# Mutating a minibinder against a PKD domain-containing protein

Our target is a bacterial PKD domain-containing protein.

Here is its sequence: MRANAACGVSRLFQCARVDRVRRHDSDHGFAAPAPAPAPAPPPVTPSVTITSHLISGGPGTARQEWGFTATCNVTCTSYDWDFGDGATSFDSRADEQHAYTKKGKFRVTVTAKRSTSGGDPIVGTLDITIQ

And here is the starting binder: SPPYTAIKFTNKKGRRVELIMATDDPLIIEFVKELIRLYKKGDVEKVLELRRRLEKEGKRLWLRIRLGGMEYTALHPLTAKEIEETVKELVVNQ

Predicted starting complex, target first:
Amino acid sequence: MRANAACGVSRLFQCARVDRVRRHDSDHGFAAPAPAPAPAPPPVTPSVTITSHLISGGPGTARQEWGFTATCNVTCTSYDWDFGDGATSFDSRADEQHAYTKKGKFRVTVTAKRSTSGGDPIVGTLDITIQ
Amino acid sequence: SPPYTAIKFTNKKGRRVELIMATDDPLIIEFVKELIRLYKKGDVEKVLELRRRLEKEGKRLWLRIRLGGMEYTALHPLTAKEIEETVKELVVNQ
């Protein structure tokens, strides 16, 4: 007999403490010191690219966890991720993780948001095959 | 393993929330996404349309929530109204 009382979200839920897996902290944003005197680079079209790497599982396993890294060629401040299987992560960082439980081809989409003065959001995609 | 869809977001108080939904039904998934957007400044009209469809089809959701080092597991599958109340609480008050 177990009593899991409602604990702050709503009466519709029981709660339990979750054992946390510690993430490596990313560097606290690169703070530019005094400006470096560099020549102005040529104008570039803003872009974001996605790279990926397998974290756990592999071909044939029921679950594969993948890491994704978004790289902007301009300054980006936050990221919305769509993993192509219905899952999303909003207002996230450039590094994200997602576990796939279905096999197939998925299009991962990142929307990299810029500061108010920095311009429109930038979209990047990566097609991934989960075998 | 069962079909689970995860949605993560930052609520209005700056906390990271993870919804672990025991579904791959795009109607339920879209409804939850639009509810998050609504309570952050989204489109009421789209939410109302999706709610009507879920109610007509009688769809329900088993939901787990990860927030603040706690995991909250639904005691029963949630109706559209219960989903709406839960997402509002998570976005606005938690």

Every structure and outcome I describe is a computed prediction, untested by experiment.

## T10R, L75V and E82K

We begin with T to R at position 10, L to V at 75 and E to K at 82. The binder's T10 hydrogen-bonds to target D91, L75 lies against L12 through Q14, and E82 touches L12.

Introduced into this binder, the mutations are a large predicted setback. No reliable complex emerges, so I can't assign blame.

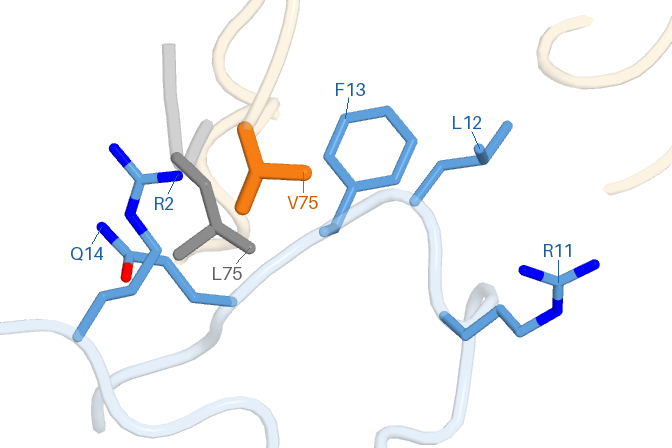
L to V at position 75, old side chain gray and new orange, with target L12, F13 and Q14 in blue. Throughout, dashed lines are the polar contacts of just the one model drawn; the text follows the consensus of the predictions, so the two can differ.

## T5S, K8A and L75I

Now take T to S at position 5, K to A at 8 and L to I at 75. T5 touches target G86 and A87, K8 forms a salt bridge with target E96, and L75 covers target L12 through Q14.

My prediction is that binding weakens greatly. The binder's placement is uncertain, though lost side-chain contacts at position 8 may contribute.

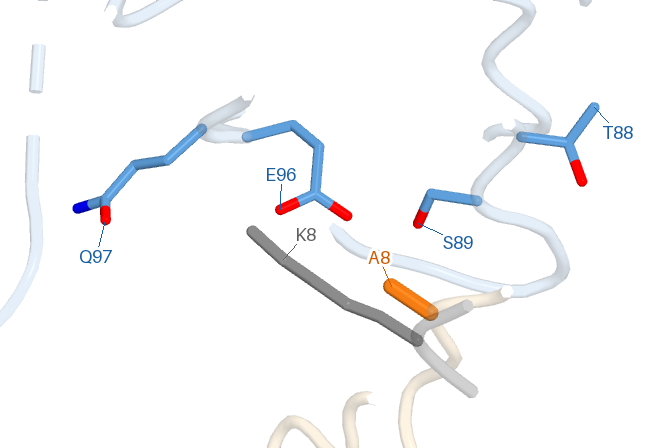
K to A at position 8, near target S89, E96 and Q97.

## K33R and L63F

This variant has K to R at position 33 and L to F at 63. K33 reaches target G86, T88 and F90, while L63 rests on target F13.

If these go ahead, the parent sequence is expected to remain much the better binder. There is no dependable structure, but either larger side chain could crowd the interface.

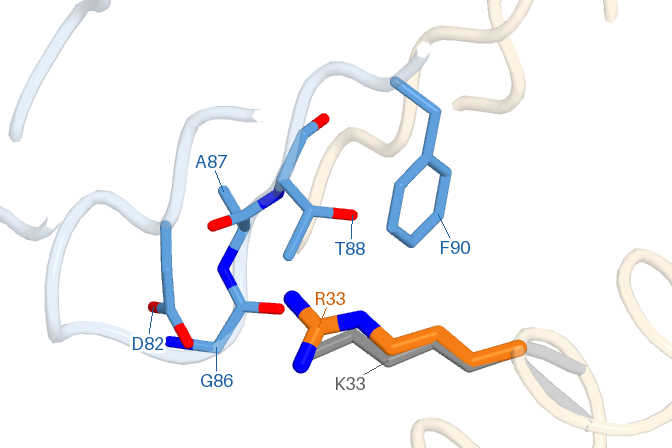
K to R at position 33, overlaid on the parent's pose, near target G86, T88 and F90.

## K41Y, L75I and H76R

Next come K to Y at position 41, L to I at 75 and H to R at 76. K41 has no stable partner, L75 meets target L12 through Q14, and H76 grazes L12.

Together, they are a predicted improvement, and this variant becomes the parent sequence. I75 and R76 preserve the old contacts, while Y41 brushes target D91 and K113. That added reach may help, but such light contacts explain little.

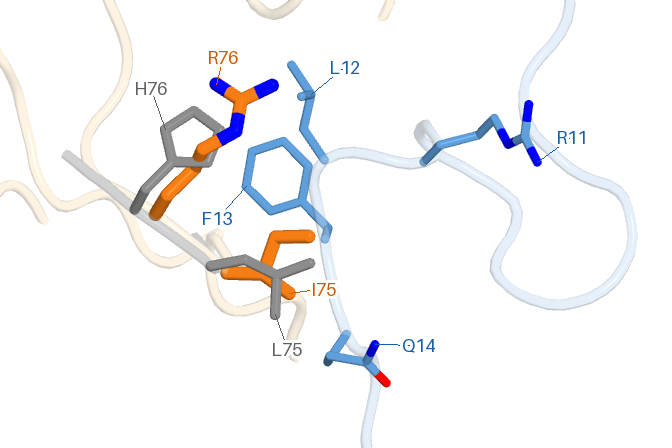
L to I at position 75 and H to R at 76, beside target R11 through Q14.

## K40R and I65W

Consider K to R at position 40 and I to W at 65. K40 pairs with the target's acidic D91, and I65 touches its F13.

I expect these to weaken binding severely. The complex is unresolved; perhaps tryptophan is too bulky beside F13.

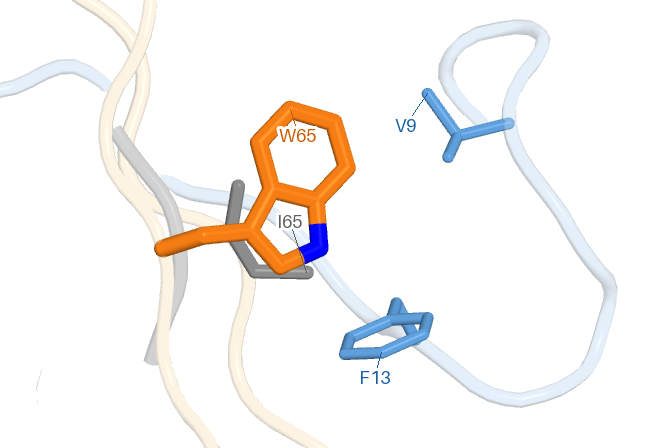
I to W at position 65, near target V9 and F13.

## K8S, R52K and T73P

Here we have K to S at position 8, R to K at 52 and T to P at 73. K8's side chain meets target S89 and E96, R52 has no lasting contact, and T73 pairs backbones with target Q14.

With these in place, the parent sequence is predicted to be outperformed, so all three carry forward. S8 trades the salt bridge for a hydrogen bond to S89. P73 rests against Q14 and keeps a backbone bond, presumably through its carbonyl, since proline lacks an amide hydrogen. Binder K33 and Y41 also gain hydrogen bonds, and these gains may outweigh some lost packing.

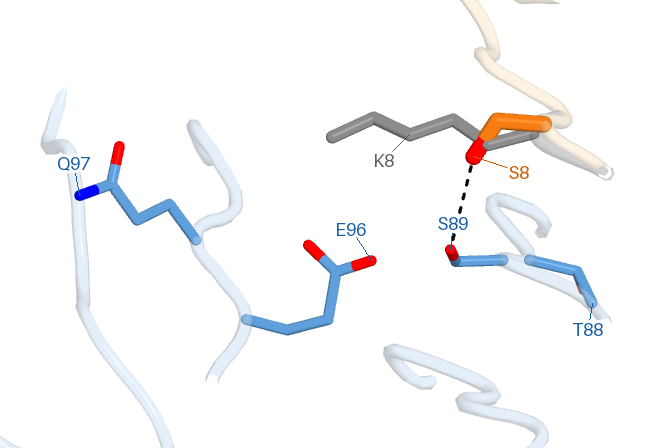
K to S at position 8, beside target T88, S89 and E96.

## S8Q, F9W and R76L

Now try S to Q at position 8, F to W at 9 and R to L at 76. S8 bonds to target S89, F9 sits against target F90, and R76 skims target L12.

In this binder, they are a major computed setback. No clear arrangement emerges, but bigger side chains might disturb the strand pairing.

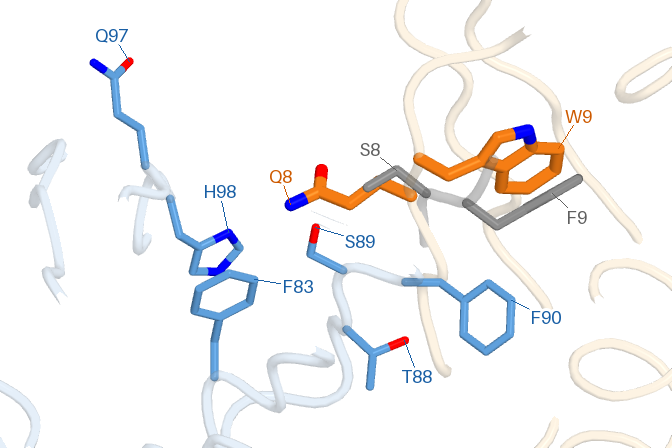
S to Q at position 8 and F to W at 9, near target S89 and F90.

## D24S, A74D and E82M

We turn to D to S at position 24, A to D at 74 and E to M at 82. D24 forms a salt bridge with target K102; A74 and E82 touch target F13 and L12, respectively.

My prediction is far weaker binding. Lacking a trustworthy structure, I can only suspect the lost bridge or the charge beside hydrophobic F13.

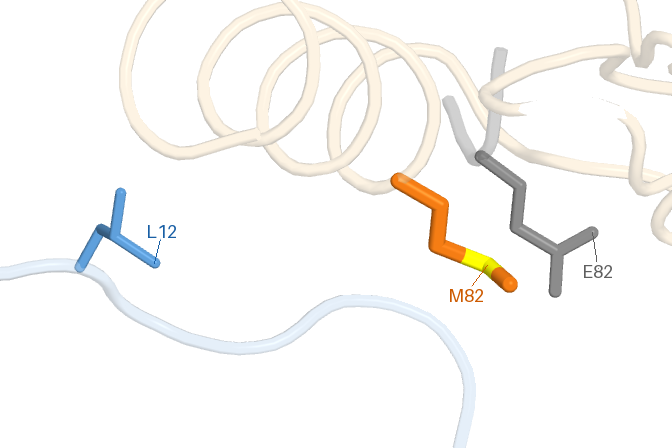
E to M at position 82, beside target L12.

## K33R, Y41R and Q94V

Next are K to R at position 33, Y to R at 41 and Q to V at 94. All three originals hydrogen-bond to the target: K33 to G86 and T88, Y41 to D91 and K113, and Q94 to G8.

If these go ahead, the parent sequence is predicted to bind far better. The variant has no convincing placement. R33 features in both this setback and an earlier one, but never alone.

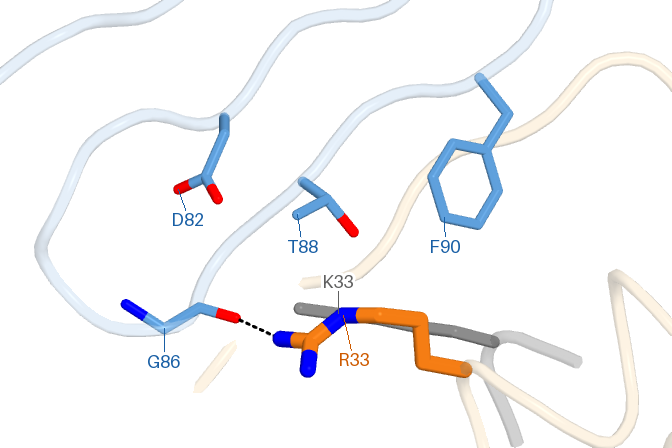
K to R at position 33, near target G86, T88 and F90.

## S8D, F9E and L90M

Take S to D at position 8, F to E at 9 and L to M at 90. S8 and F9 engage target S89 and F90, while binder L90 grazes target V9.

Introduced together, they are a severe modelled setback, leaving the complex uncertain. Glutamate is probably a poor partner for the target's F90 ring.

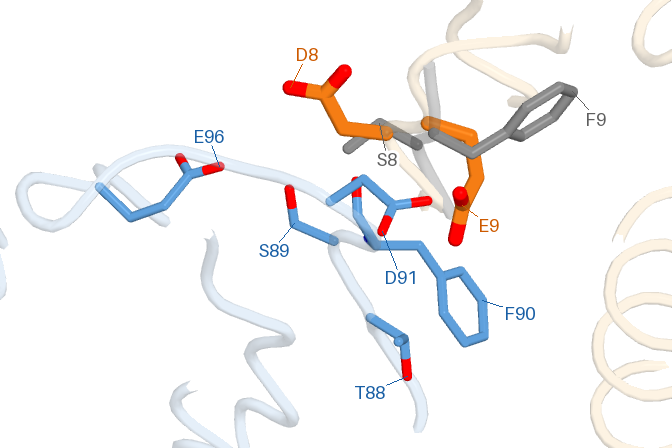
S to D at position 8 and F to E at 9, overlaid on the parent's pose, near target F90, D91 and E96.

## K33N and P73H

This variant carries K to N at position 33 and P to H at 73. K33 contacts target G86, T88 and F90, and P73 lies against target Q14.

I expect these to strengthen binding, and we have a new parent sequence. N33 keeps just the T88 hydrogen bond. H73 retains backbone pairing with Q14 and reaches target A16. Binder T10 now rests on target D91, and Y41 bonds to target D80, so the gain may be spread across the interface.

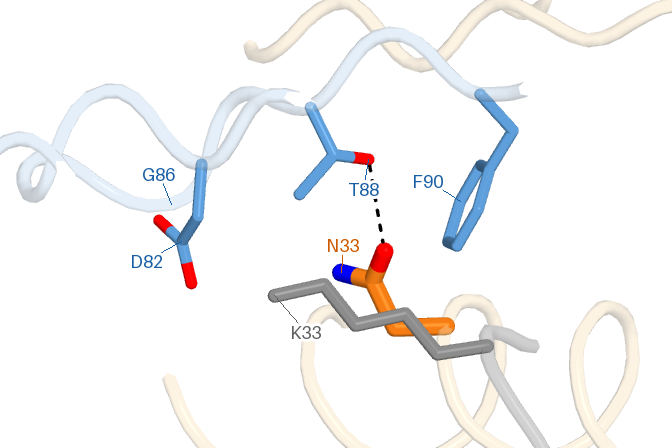
K to N at position 33, near target G86, T88 and F90.

## R16Y, L63V and Y72F

Now come R to Y at position 16, L to V at 63 and Y to F at 72. R16 hydrogen-bonds to target S89 through D91, and L63 touches target F13. Y72 nestles among target C7, V9, F13 and C15, bonding to C7's backbone.

With these made, the parent sequence is expected to stay far ahead. The new contacts are unknown, but losing arginine's hydrogen bonds or the Y72 hydroxyl could matter.

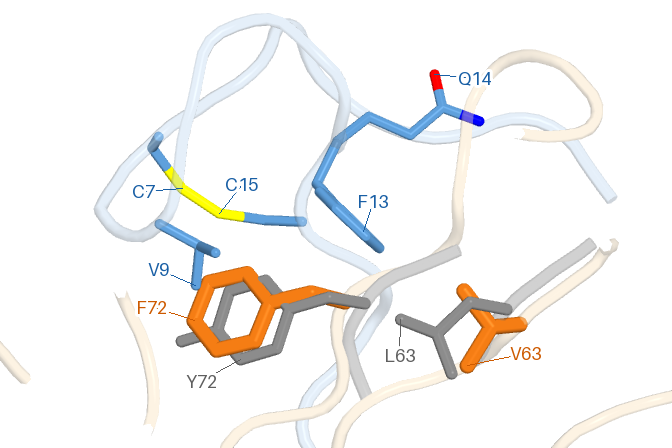
Y to F at position 72 and L to V at 63, near target C7, V9 and F13.

## T5S, R15Y and G68E

Consider T to S at position 5, R to Y at 15 and G to E at 68. Only T5 steadily touches the target, at G86 and A87.

In this binder, they are predicted to be roughly neutral, and the parent sequence stays. S5 skims target D85 and G86, while Y15 and E68 find no steady partner. Serine's apparent tolerability here suggests that alanine at position 8 drove that earlier setback.

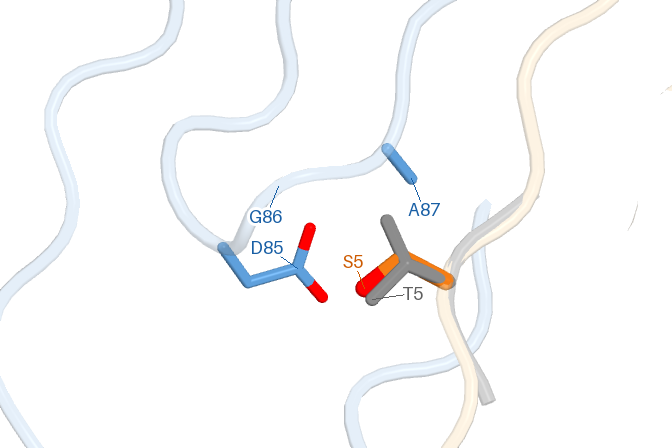
T to S at position 5, beside target D85, G86 and A87.

## T10K, N33T and I65L

Here are T to K at position 10, N to T at 33 and I to L at 65. The originals contact target D91, T88 and F13, respectively.

My prediction is that binding weakens. K10 still touches D91 and L65 adds target V9, but T33 merely brushes target F90. The T88 bond disappears, as do bonds from binder S8 and R16 to target S89, which may explain the decline.

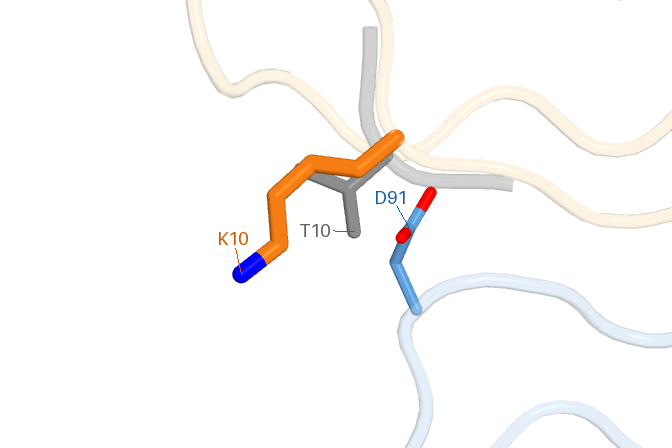
T to K at position 10, beside target D91.

## N33V, I65Y and E71Y

Try N to V at position 33, I to Y at 65 and E to Y at 71. N33 bonds to target T88, and I65 touches target F13. E71 pairs backbones with target A16, near the like-charged D19.

If these go ahead, the parent sequence is predicted to bind much better. No reliable structure results, but valine's side chain cannot hydrogen-bond, and tyrosine might crowd F13.

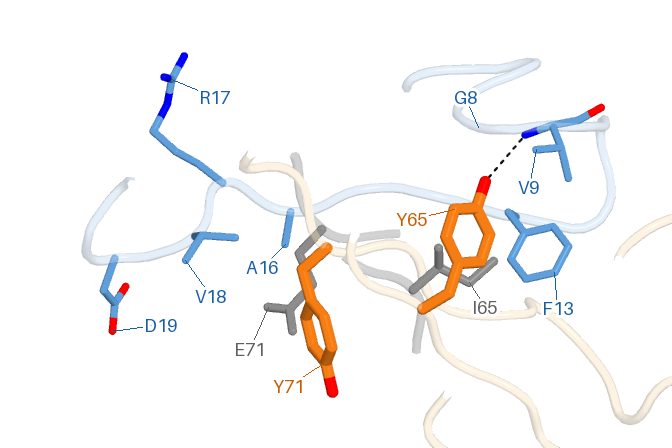
E to Y at position 71 and I to Y at 65, near target F13, A16 and D19.

## R51Y, W62N and H73I

Now take R to Y at position 51, W to N at 62 and H to I at 73. Only H73 has steady target partners, Q14 and A16.

Introduced here, they are a predicted setback. I73 keeps the Q14 backbone bond but loses A16. That may matter, or the other mutations, still without target contacts, may unsettle the fold.

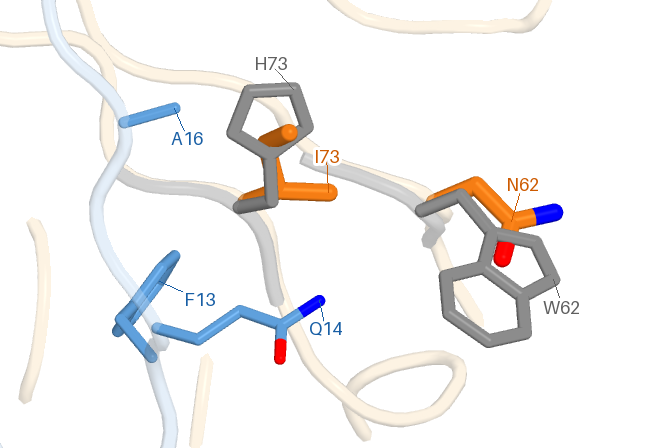
H to I at position 73 and W to N at 62, with target F13, Q14 and A16.

## What the predictions favor

Our best design is: SPPYTAISFTNKKGRRVELIMATDDPLIIEFVNELIRLYKYGDVEKVLELRKRLEKEGKRLWLRIRLGGMEYHAIRPLTAKEIEETVKELVVNQ

It carries S8, N33, Y41, K52, H73, I75 and R76, and is predicted to bind far better than the start, in a confidently modelled complex.

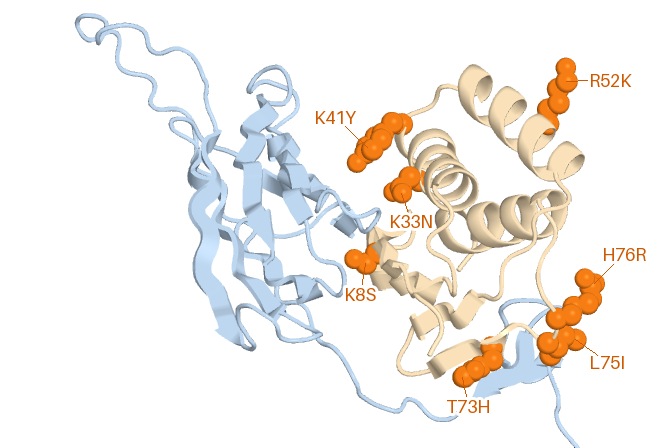
The whole final complex, target pale blue and binder pale orange, with mutated side chains as orange spheres.

The predictions favor backbone pairing along two stretches of the target. At target T88 through D91, they favor a small hydrogen-bonding residue at binder position 8, with hydrophobic I7, F9 and I36 against F90. Around these, binder R16, N33 and Y41 supply hydrogen bonds, and K40 a salt bridge.

At target L12 through A16, they favor aliphatic side chains at binder positions 63, 65, 74 and 75, tyrosine at 72 for its ring and hydroxyl, and histidine at 73.

Because the mutations come in groups, my cautions are inferences: avoid adding bulky rings beside target F13, placing acids against target F13 or F90, or stripping the hydrogen bonds to target T88 and S89.